# Reading a nanobody interface on an EthD domain-containing protein

A phenylalanine stands out from a helix of our target, an EthD domain-containing protein, offering a greasy ring amid charged and polar neighbours. The binder is a nanobody, with three variable loops, CDR1 to CDR3, on a supporting framework. Every structure here is computed, and every effect rests on a prediction model's score for the interface, not on measurement.

Target sequence: MIKVMALMKRKDGMSFEDFRKWILEDHVAFARNLPGLRKYTSNVLRAENADAPFDGVSEMYFDDEAAMAAAFGTEVGKAAGGDAAAHCSNRFRMVCDEKQQF

Starting nanobody: QVQLQESGGGLVQAGDSLRLSCAASGRTFGISLMGWFRQAPGKEREFVAASYSTPSYADSVKGRFTISRNNAKNTVYLQMNSLKPEDTAVYYCVAVPNDDDVDYEDREANVYWGQGTQVTVSS

Computed backbone of the complex, before any changes:
Amino acid sequence: MIKVMALMKRKDGMSFEDFRKWILEDHVAFARNLPGLRKYTSNVLRAENADAPFDGVSEMYFDDEAAMAAAFGTEVGKAAGGDAAAHCSNRFRMVCDEKQQF
Amino acid sequence: QVQLQESGGGLVQAGDSLRLSCAASGRTFGISLMGWFRQAPGKEREFVAASYSTPSYADSVKGRFTISRNNAKNTVYLQMNSLKPEDTAVYYCVAVPNDDDVDYEDREANVYWGQGTQVTVSS
């Protein structure tokens, strides 16, 4: 199993509160329907920080990189990407090996 | 299964208005989101508007387009005012069901798209 961390910075002119609602509630409608998605967690900064390079992180789990690539290549994957592109000024995807420490 | 029927596209001049409609039929219970994407020739499909609890818009259409939804009819509308040649695209309706089945291993992706309606704005 691999972990994808999608780091996102709100688009210029978007309030932090609008971004918080978007990442925790609105974007979920597209992203939770990704085929092969095992677990999905949304994270947002507890408070606005203008100096932070990102405001939030989506954590997504897939069986392997092939499952991840297939999911993002589907029509729902493209819709989720388009929704993110419309709301973010900066995005970075980290494909991770995760080790649970306890 | 959800079927989406779009209407309202056409050829107009810059500055004109159009209203797109998209009606969902079939298994329509549990549709949590309806919205619009568009695709211009040679470009990727892009987000236009979504009927979130607070409607959301792409920057390029904000203030000119208004999304609205009639939940009783499972219909979403896109009122497009002050149209520009840059708005020329195929407009696609999207519907996303609220399927809370916890076993995502066996779930099909359930995002439904219409066939698209052409909007052409001449200068």
């Amino acid at each position: 199993m691999i972990k994808v961390m999608a780091l996102m910075k709100r688009k210029d002119g978007m309030s932090f509160e609008d971004f918080r609602k978007w990442i925790l509630e609105d974007h979920v409608a597209f992203a939770r329907n990704l085929p092969g998605l095992r677990k999905y967690t949304s994270n947002v900064l507890r408070a606005e920080n203008a100096d932070a390079p990102f405001d939030g992180v989506s954590e997504m789990y897939f069986d392997d990189e092939a499952a991840m690539a297939a999911a993002f290549g589907t029509e729902v994957g493209k819709a989720a990407g388009g929704d993110a592109a419309a709301h973010c000024s900066n995005r970075f995807r980290m494909v991770c090996d995760e080790k649970q420490q306890f | 299964q959800v079927q989406l029927q779009e209407s309202g596209g056409g050829l107009v001049q810059a500055g004109d208005s159009l209203r797109l409609s998209c009606a969902a039929s079939g298994r329509t219970f549990g549709i949590s989101l309806m919205g619009w994407f568009r695709q211009a020739p040679g470009k990727e499909r892009e987000f236009v508007a979504a009927s979130y609890s607070t409607p959301s818009y792409a920057d390029s259409v904000k203030g000119r387009f208004t999304i609205s939804r009639n939940n009783a009819k499972n219909t979403v509308y896109l009122q497009m005012n002050s149209l520009k040649p840059e708005d020329t695209a195929v407009y696609y309706c999207v519907a996303v069901p609220n399927d809370d089945d916890v076993d995502y291993e066996d779930r099909e992706a359930n995002v439904y798209w219409g066939q698209g309606t052409q909007v052409t704005v001449s200068s």

Numbering runs sequentially along each chain rather than by an antibody scheme. That ring is target Phe30, surrounded by binder Leu33, Phe37, Val94 and Val96. Substitutions are always in the binder, and each variant is compared with the template, the best design so far.

## Ser56Leu/Glu105Trp

What happens when two polar residues turn hydrophobic? Ser56Leu/Glu105Trp is far inferior by the score. In the template, CDR2's Ser56 hydrogen-bonds to target His87, and CDR3's Glu105 forms a salt bridge with target Arg38. Neither replacement can reproduce its predecessor's bond, and the variant cannot be placed reliably.

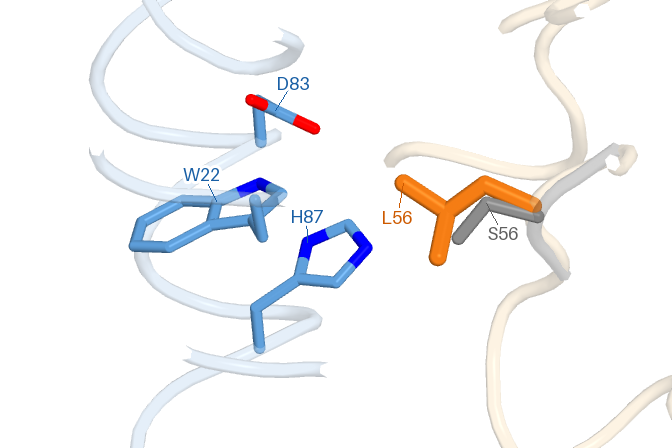
Ser56Leu, overlaid on the template's pose, with the old side chain gray, the new one orange, and target Trp22, Asp83 and His87 blue. Only one of the repeated predictions is pictured each time, with dashes for its possible hydrogen bonds; the text goes by what most predictions agree on, which may be fewer bonds.

## Asp59Gly/Val111Phe

How about shrinking one side chain and enlarging another? Asp59Gly/Val111Phe is predicted to bind more weakly. Glycine cannot keep the salt bridge from CDR2's Asp59 to target Lys11, while phenylalanine may crowd the spot where CDR3's Val111 meets target Asn33 and Val76. The pose is uncertain, so both explanations are tentative.

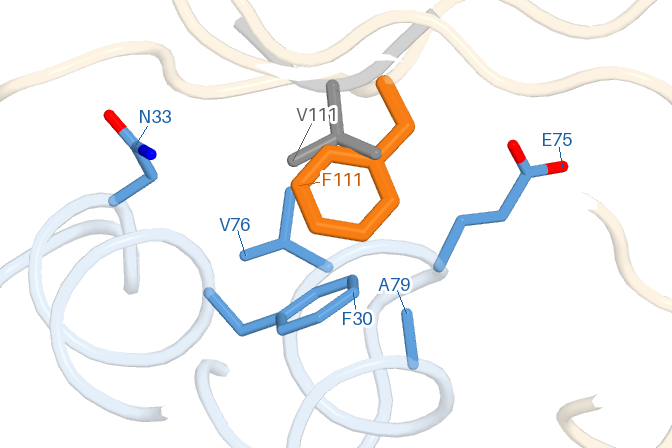
Val111Phe near target Phe30, Asn33, Val76 and Ala79.

## Thr54Ile/Tyr104Ile

What does an isoleucine do in each of CDR2 and CDR3? Thr54Ile/Tyr104Ile is superior by the score and becomes the template. Tyr104 only grazed target Arg32 and Leu37. Ile104 nestles against target Gly36, Leu37 and Arg38, with a backbone-to-backbone hydrogen bond to Gly36, and binder Glu108 gains contact with target Thr74 and Val76. Ile54 brushes target Asp18, where threonine had no lasting partner. The contacts suggest that position 104 matters more, though the substitutions arrive together.

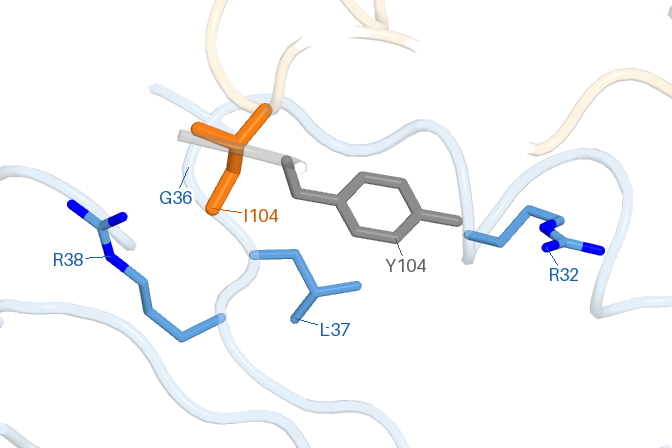
Tyr104Ile with target Arg32, Gly36, Leu37 and Arg38.

## Tyr52Phe/Ile104Tyr

Suppose we remove one tyrosine's hydroxyl and restore the other tyrosine? Tyr52Phe/Ile104Tyr is inferior by the score. In CDR2, Phe52 lies against target Asp26, Phe30 and Asp83 but lacks tyrosine's hydrogen bond to Asp83. Tyr104 holds none of isoleucine's contacts. Binder Asp99 gains a salt bridge to target Arg32, while the bridge to Lys11 disappears. Either substitution could be responsible.

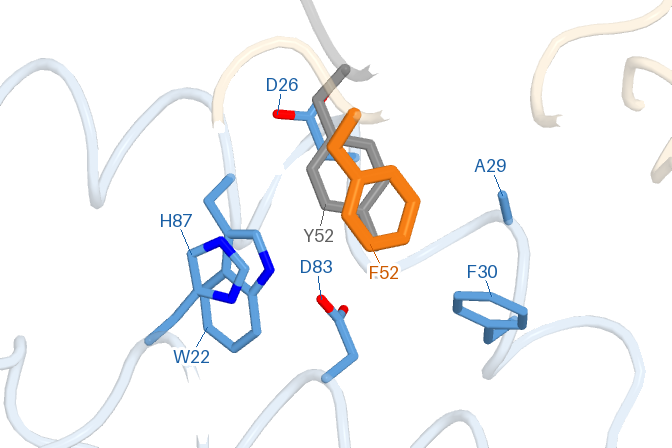
Tyr52Phe among target Trp22, Asp26, Phe30 and Asp83.

## Ser56Lys/Asp59Arg

How does CDR2 take to positive charge? With Ser56Lys/Asp59Arg, predicted binding is much weaker, and no dependable pose emerges. Arginine replaces the acidic partner of target Lys11, plausibly turning attraction into repulsion. Lysine is also much longer than the serine that bonds to target His87.

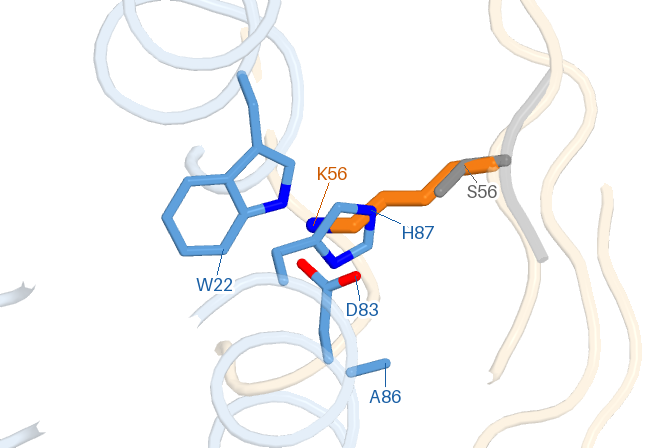
Ser56Lys on the template's pose, near target Trp22, Asp83, Ala86 and His87.

## Ser53Gly/Ile104Arg

What about glycine in CDR2 with arginine in CDR3? The score ranks Ser53Gly/Ile104Arg far below the template. Ser53 only skims target Lys21 and Asp26, though glycine could loosen its loop. Arg104 would put positive charge beside target Arg38, where isoleucine sits comfortably. Without a trustworthy pose, that repulsion remains an inference.

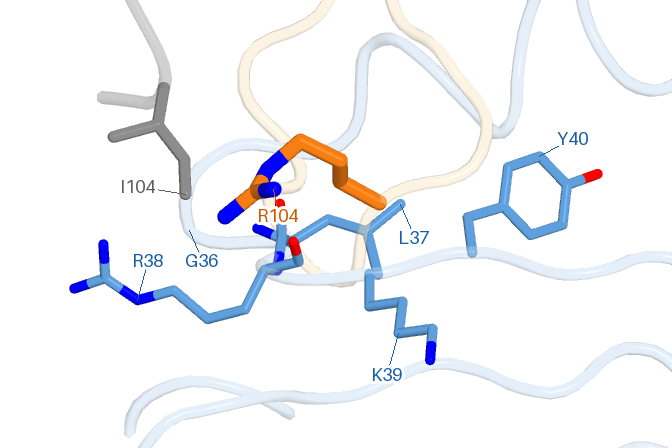
Ile104Arg on the template's pose, beside target Gly36, Leu37 and Arg38.

## Tyr52Phe/Arg107Gly

And if phenylalanine at 52 comes with a different partner? Tyr52Phe/Arg107Gly is predicted to bind much more weakly, and its placement is unresolved. Besides losing the hydroxyl that bonds to target Asp83, it removes CDR3's Arg107, which rests on target Asn33 and Leu34 and hydrogen-bonds to the backbone of Leu37. Phe52 allowed a defined pose earlier, so suspicion leans toward the glycine.

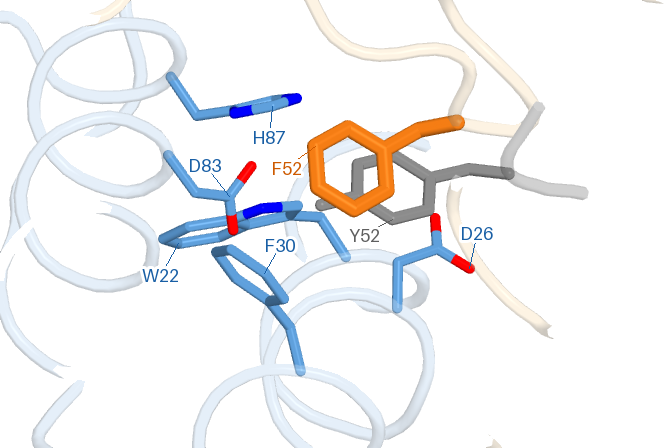
Tyr52Phe with target Trp22, Asp26, Asp83 and His87.

## Asn98Leu/Glu108Asp

What comes of a leucine and a shorter acid in CDR3? Asn98Leu/Glu108Asp is predicted to bind more tightly and is carried forward. Position 98 has no persistent contact before or after. Glu108 touched target Thr74 and Val76; Asp108 touches Pro35 and Val76 and gains a main-chain hydrogen bond with target Asn33. The shorter side chain may let the loop settle closer, although leucine could contribute indirectly.

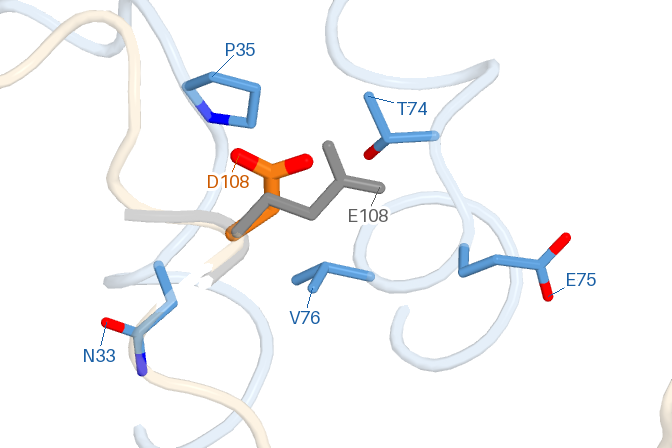
Glu108Asp near target Asn33, Pro35, Thr74 and Val76.

## Val94Gln

How does glutamine fare at the base of CDR3? Val94Gln is far inferior by the score. Valine presses against target Phe30, and the variant has no credible pose. As this is the only substitution, the likely lesson is that a longer, polar side chain suits this greasy spot poorly.

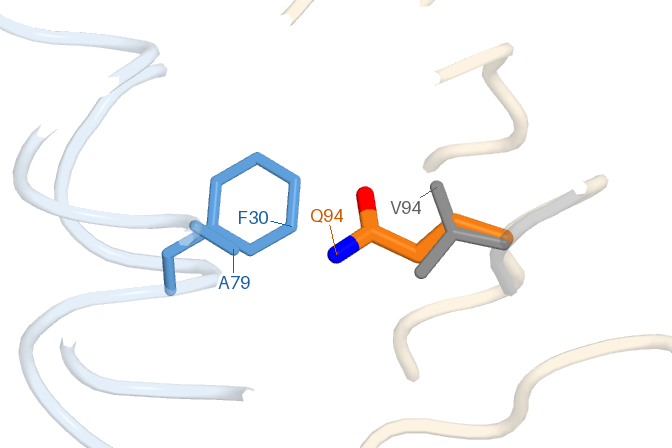
Val94Gln on the template's pose, beside target Phe30 and Ala79.

## Leu33Gln/Asp108Phe

What if CDR1 gains polarity while CDR3 gains a ring? Predicted binding falls steeply for Leu33Gln/Asp108Phe. Leu33 covers target Ala29 and Phe30, so glutamine would again bring an amide to the hydrophobic patch. Phe108 may be too bulky beside target Pro35 and Val76. No reliable structure is available to separate these possibilities.

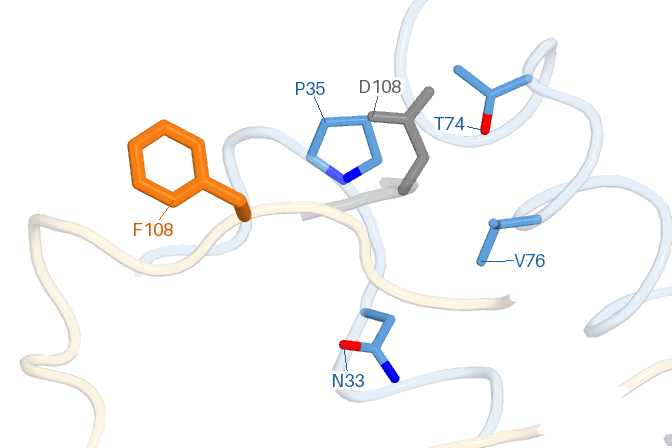
Asp108Phe on the template's pose, near target Asn33, Pro35 and Val76.

## Ser32His

What does histidine do in CDR1? Ser32His ranks far lower by the score. Serine has no steady partner, and histidine merely brushes target Glu25 and Ala29. Elsewhere, binder Tyr52 loses contact with target Trp22, and Ile104 loses its backbone bond to target Gly36. Perhaps accommodating the ring shifts the whole nanobody.

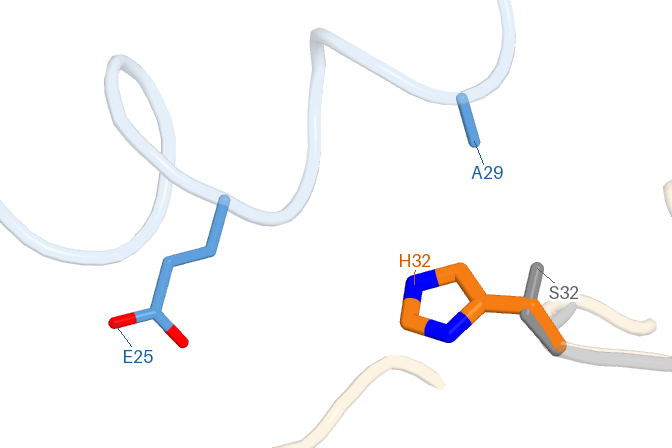
Ser32His beside target Glu25 and Ala29.

## Ile104Tyr/Asp106Lys

How does CDR3 respond to tyrosine with a nearby charge reversal? Ile104Tyr/Asp106Lys has much weaker predicted binding. Isoleucine's hold on target Gly36 to Arg38 vanishes, as does Asp106's light touch on target Pro35, and neither newcomer finds a lasting partner. Binder Glu105 also loses its bridge to Arg38. A new hydrogen bond from binder Ser53 to target Lys21 apparently cannot compensate.

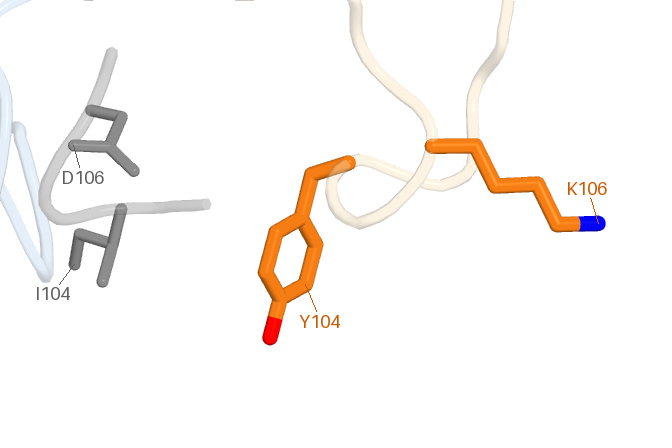
Ile104Tyr/Asp106Lys, with the template overlaid on the variant's pose and no target residue near enough to draw.

## Ile104Tyr

What does that tyrosine do alone? Ile104Tyr is greatly inferior by the score. The ring leans on target Arg32 and hydrogen-bonds to it, but gives up the contacts with Gly36 to Arg38, including the backbone bond. Binder Leu33 also leaves target Ala29. This isolates isoleucine's advantage over tyrosine, probably because its compact shape lets the two backbones meet.

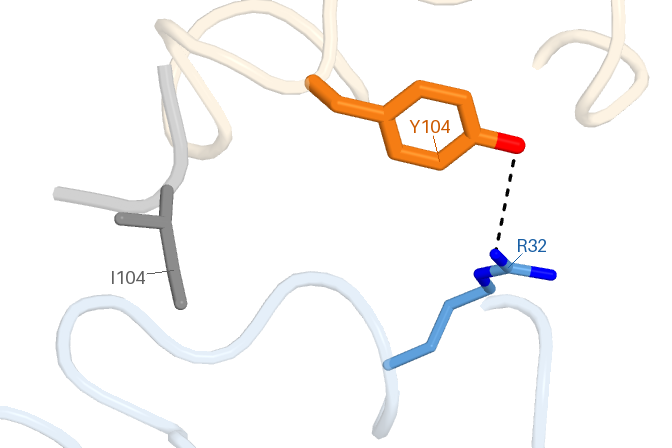
Ile104Tyr beside target Arg32, with the template overlaid on the variant's pose.

## Tyr52Gly

What if position 52 has no side chain at all? Tyr52Gly is predicted to bind more tightly, giving us a new template. Tyrosine touched target Trp22, Asp26 and Asp83 and hydrogen-bonded to Asp83; glycine only grazes Asp26. But look at the neighbours: binder Leu33, Ser53 and Ile54 now reach target Asp26, Glu25 and Asp18, respectively. The ring may have held them away from the helix, an obstacle that phenylalanine would have preserved.

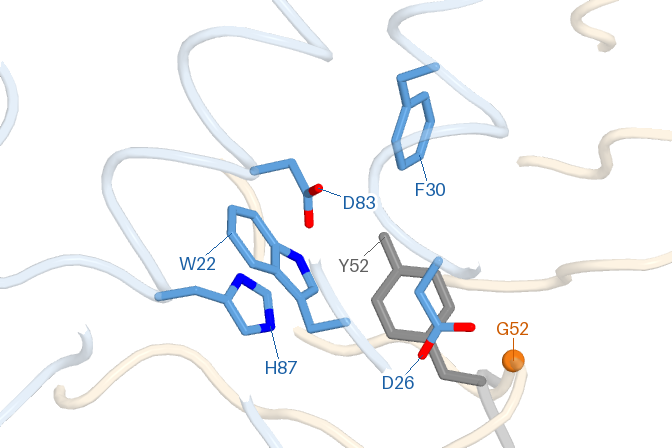
Tyr52Gly with target Trp22, Asp26, Phe30 and Asp83.

## Val96Thr/Ile104Thr

How do two threonines behave in CDR3? The score puts Val96Thr/Ile104Thr far behind. Thr96 keeps valine's contact with target Ala29 and adds Phe30, though it brings a hydroxyl to a nonpolar patch. Thr104 only skims target Arg38 and loses the backbone bond to Gly36. Binder Phe47 also parts from target His87. Threonine branches like isoleucine but may offer too little hydrophobic surface at 104; its share of the loss is not isolated.

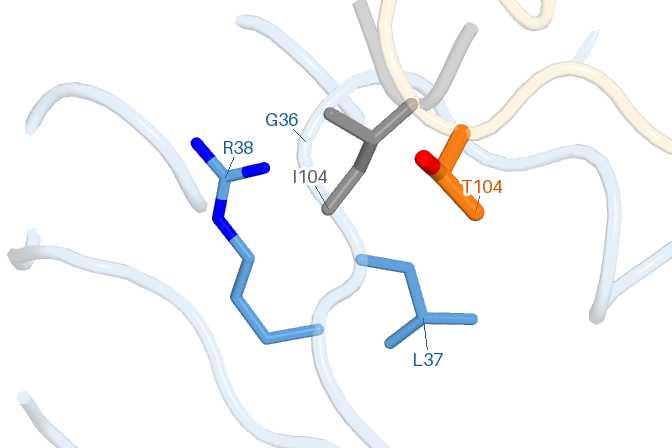
Ile104Thr beside target Gly36, Leu37 and Arg38.

## Ser32His/Ala58Val

What happens when histidine returns, now with a valine in CDR2? Ser32His/Ala58Val is superior by the score and takes over as the template. Where serine brushed target Ala29, His32 rests against it and hydrogen-bonds to the backbone of target Glu25. Val58 makes fuller contact with target Ala86 than alanine did. Binder Ser53 gains a hydrogen bond to Glu25, and the backbone of binder Tyr57 gains one to target Lys11.

Why does this differ from Ser32His alone? Removing Tyr52 may have allowed an approach that accommodates histidine, or valine may supply the gain. These variants cannot tell us which.

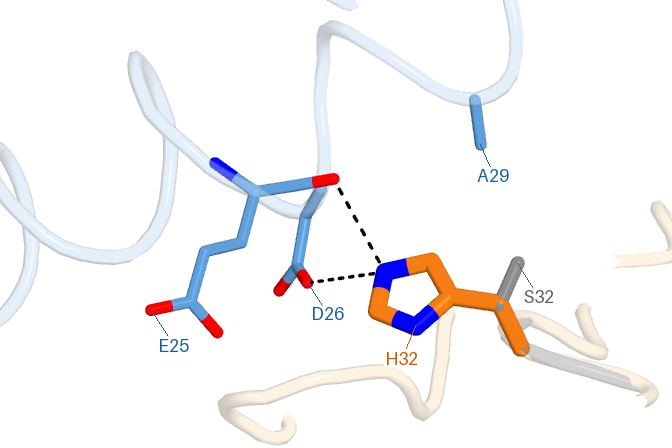
Ser32His with target Glu25, Asp26 and Ala29.

## Asp108Asn/Val111Ala

What do two conservative changes in CDR3 bring? Asp108Asn/Val111Ala is predicted to bind far more weakly. In the template, both residues engage target Asn33 and Val76. Alanine would cover less of that surface, and asparagine removes a charge that might help shape the loop. With the pose in doubt, the cause stays open.

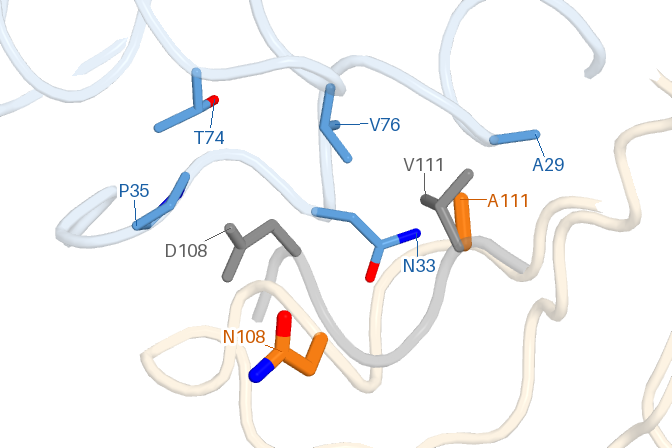
Asp108Asn/Val111Ala on the template's pose, near target Asn33, Pro35 and Val76.

## The resulting design

The best design carries Ser32His/Tyr52Gly/Thr54Ile/Ala58Val/Asn98Leu/Tyr104Ile/Glu108Asp. It is far superior to the starting nanobody by the score, and its interface is modelled with confidence.

Final sequence: QVQLQESGGGLVQAGDSLRLSCAASGRTFGIHLMGWFRQAPGKEREFVAASGSIPSYVDSVKGRFTISRNNAKNTVYLQMNSLKPEDTAVYYCVAVPLDDDVDIEDRDANVYWGQGTQVTVSS

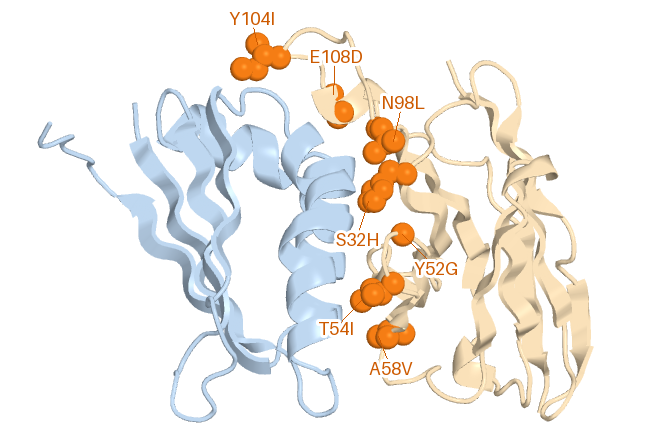
The final complex, with the target pale blue, the binder pale orange and side chains that differ from the start as orange spheres.

## What does this target want?

The predictions favor a hydrophobic centre over target Ala29, Phe30 and Ala79, supplied by binder Leu33, Val94 and Val96 with framework Phe37 and Trp113. Avoid polar substitutions here, most clearly glutamine at 94.

In CDR3, they favor isoleucine at 104 against target Gly36 to Arg38; every variant with tyrosine, threonine or arginine there ranks below its isoleucine template. Arg107, Asp108 and Val111 appear worth keeping around target Asn33, though they were changed only in pairs.

In CDR2, they favor glycine over a ring at 52, apparently letting its neighbours reach the helix bearing target Glu25 and Asp26. His32 with Val58 is favored in that setting, whereas His32 alone is disfavored while Tyr52 remains.

Around the rim, the favored designs pair binder Asp59, Asp100 and Glu105 with target Lys11, Arg32 and Arg38, respectively, and keep the small, polar Ser56 at target His87. Avoid removing those acids or placing positive charge opposite their basic partners.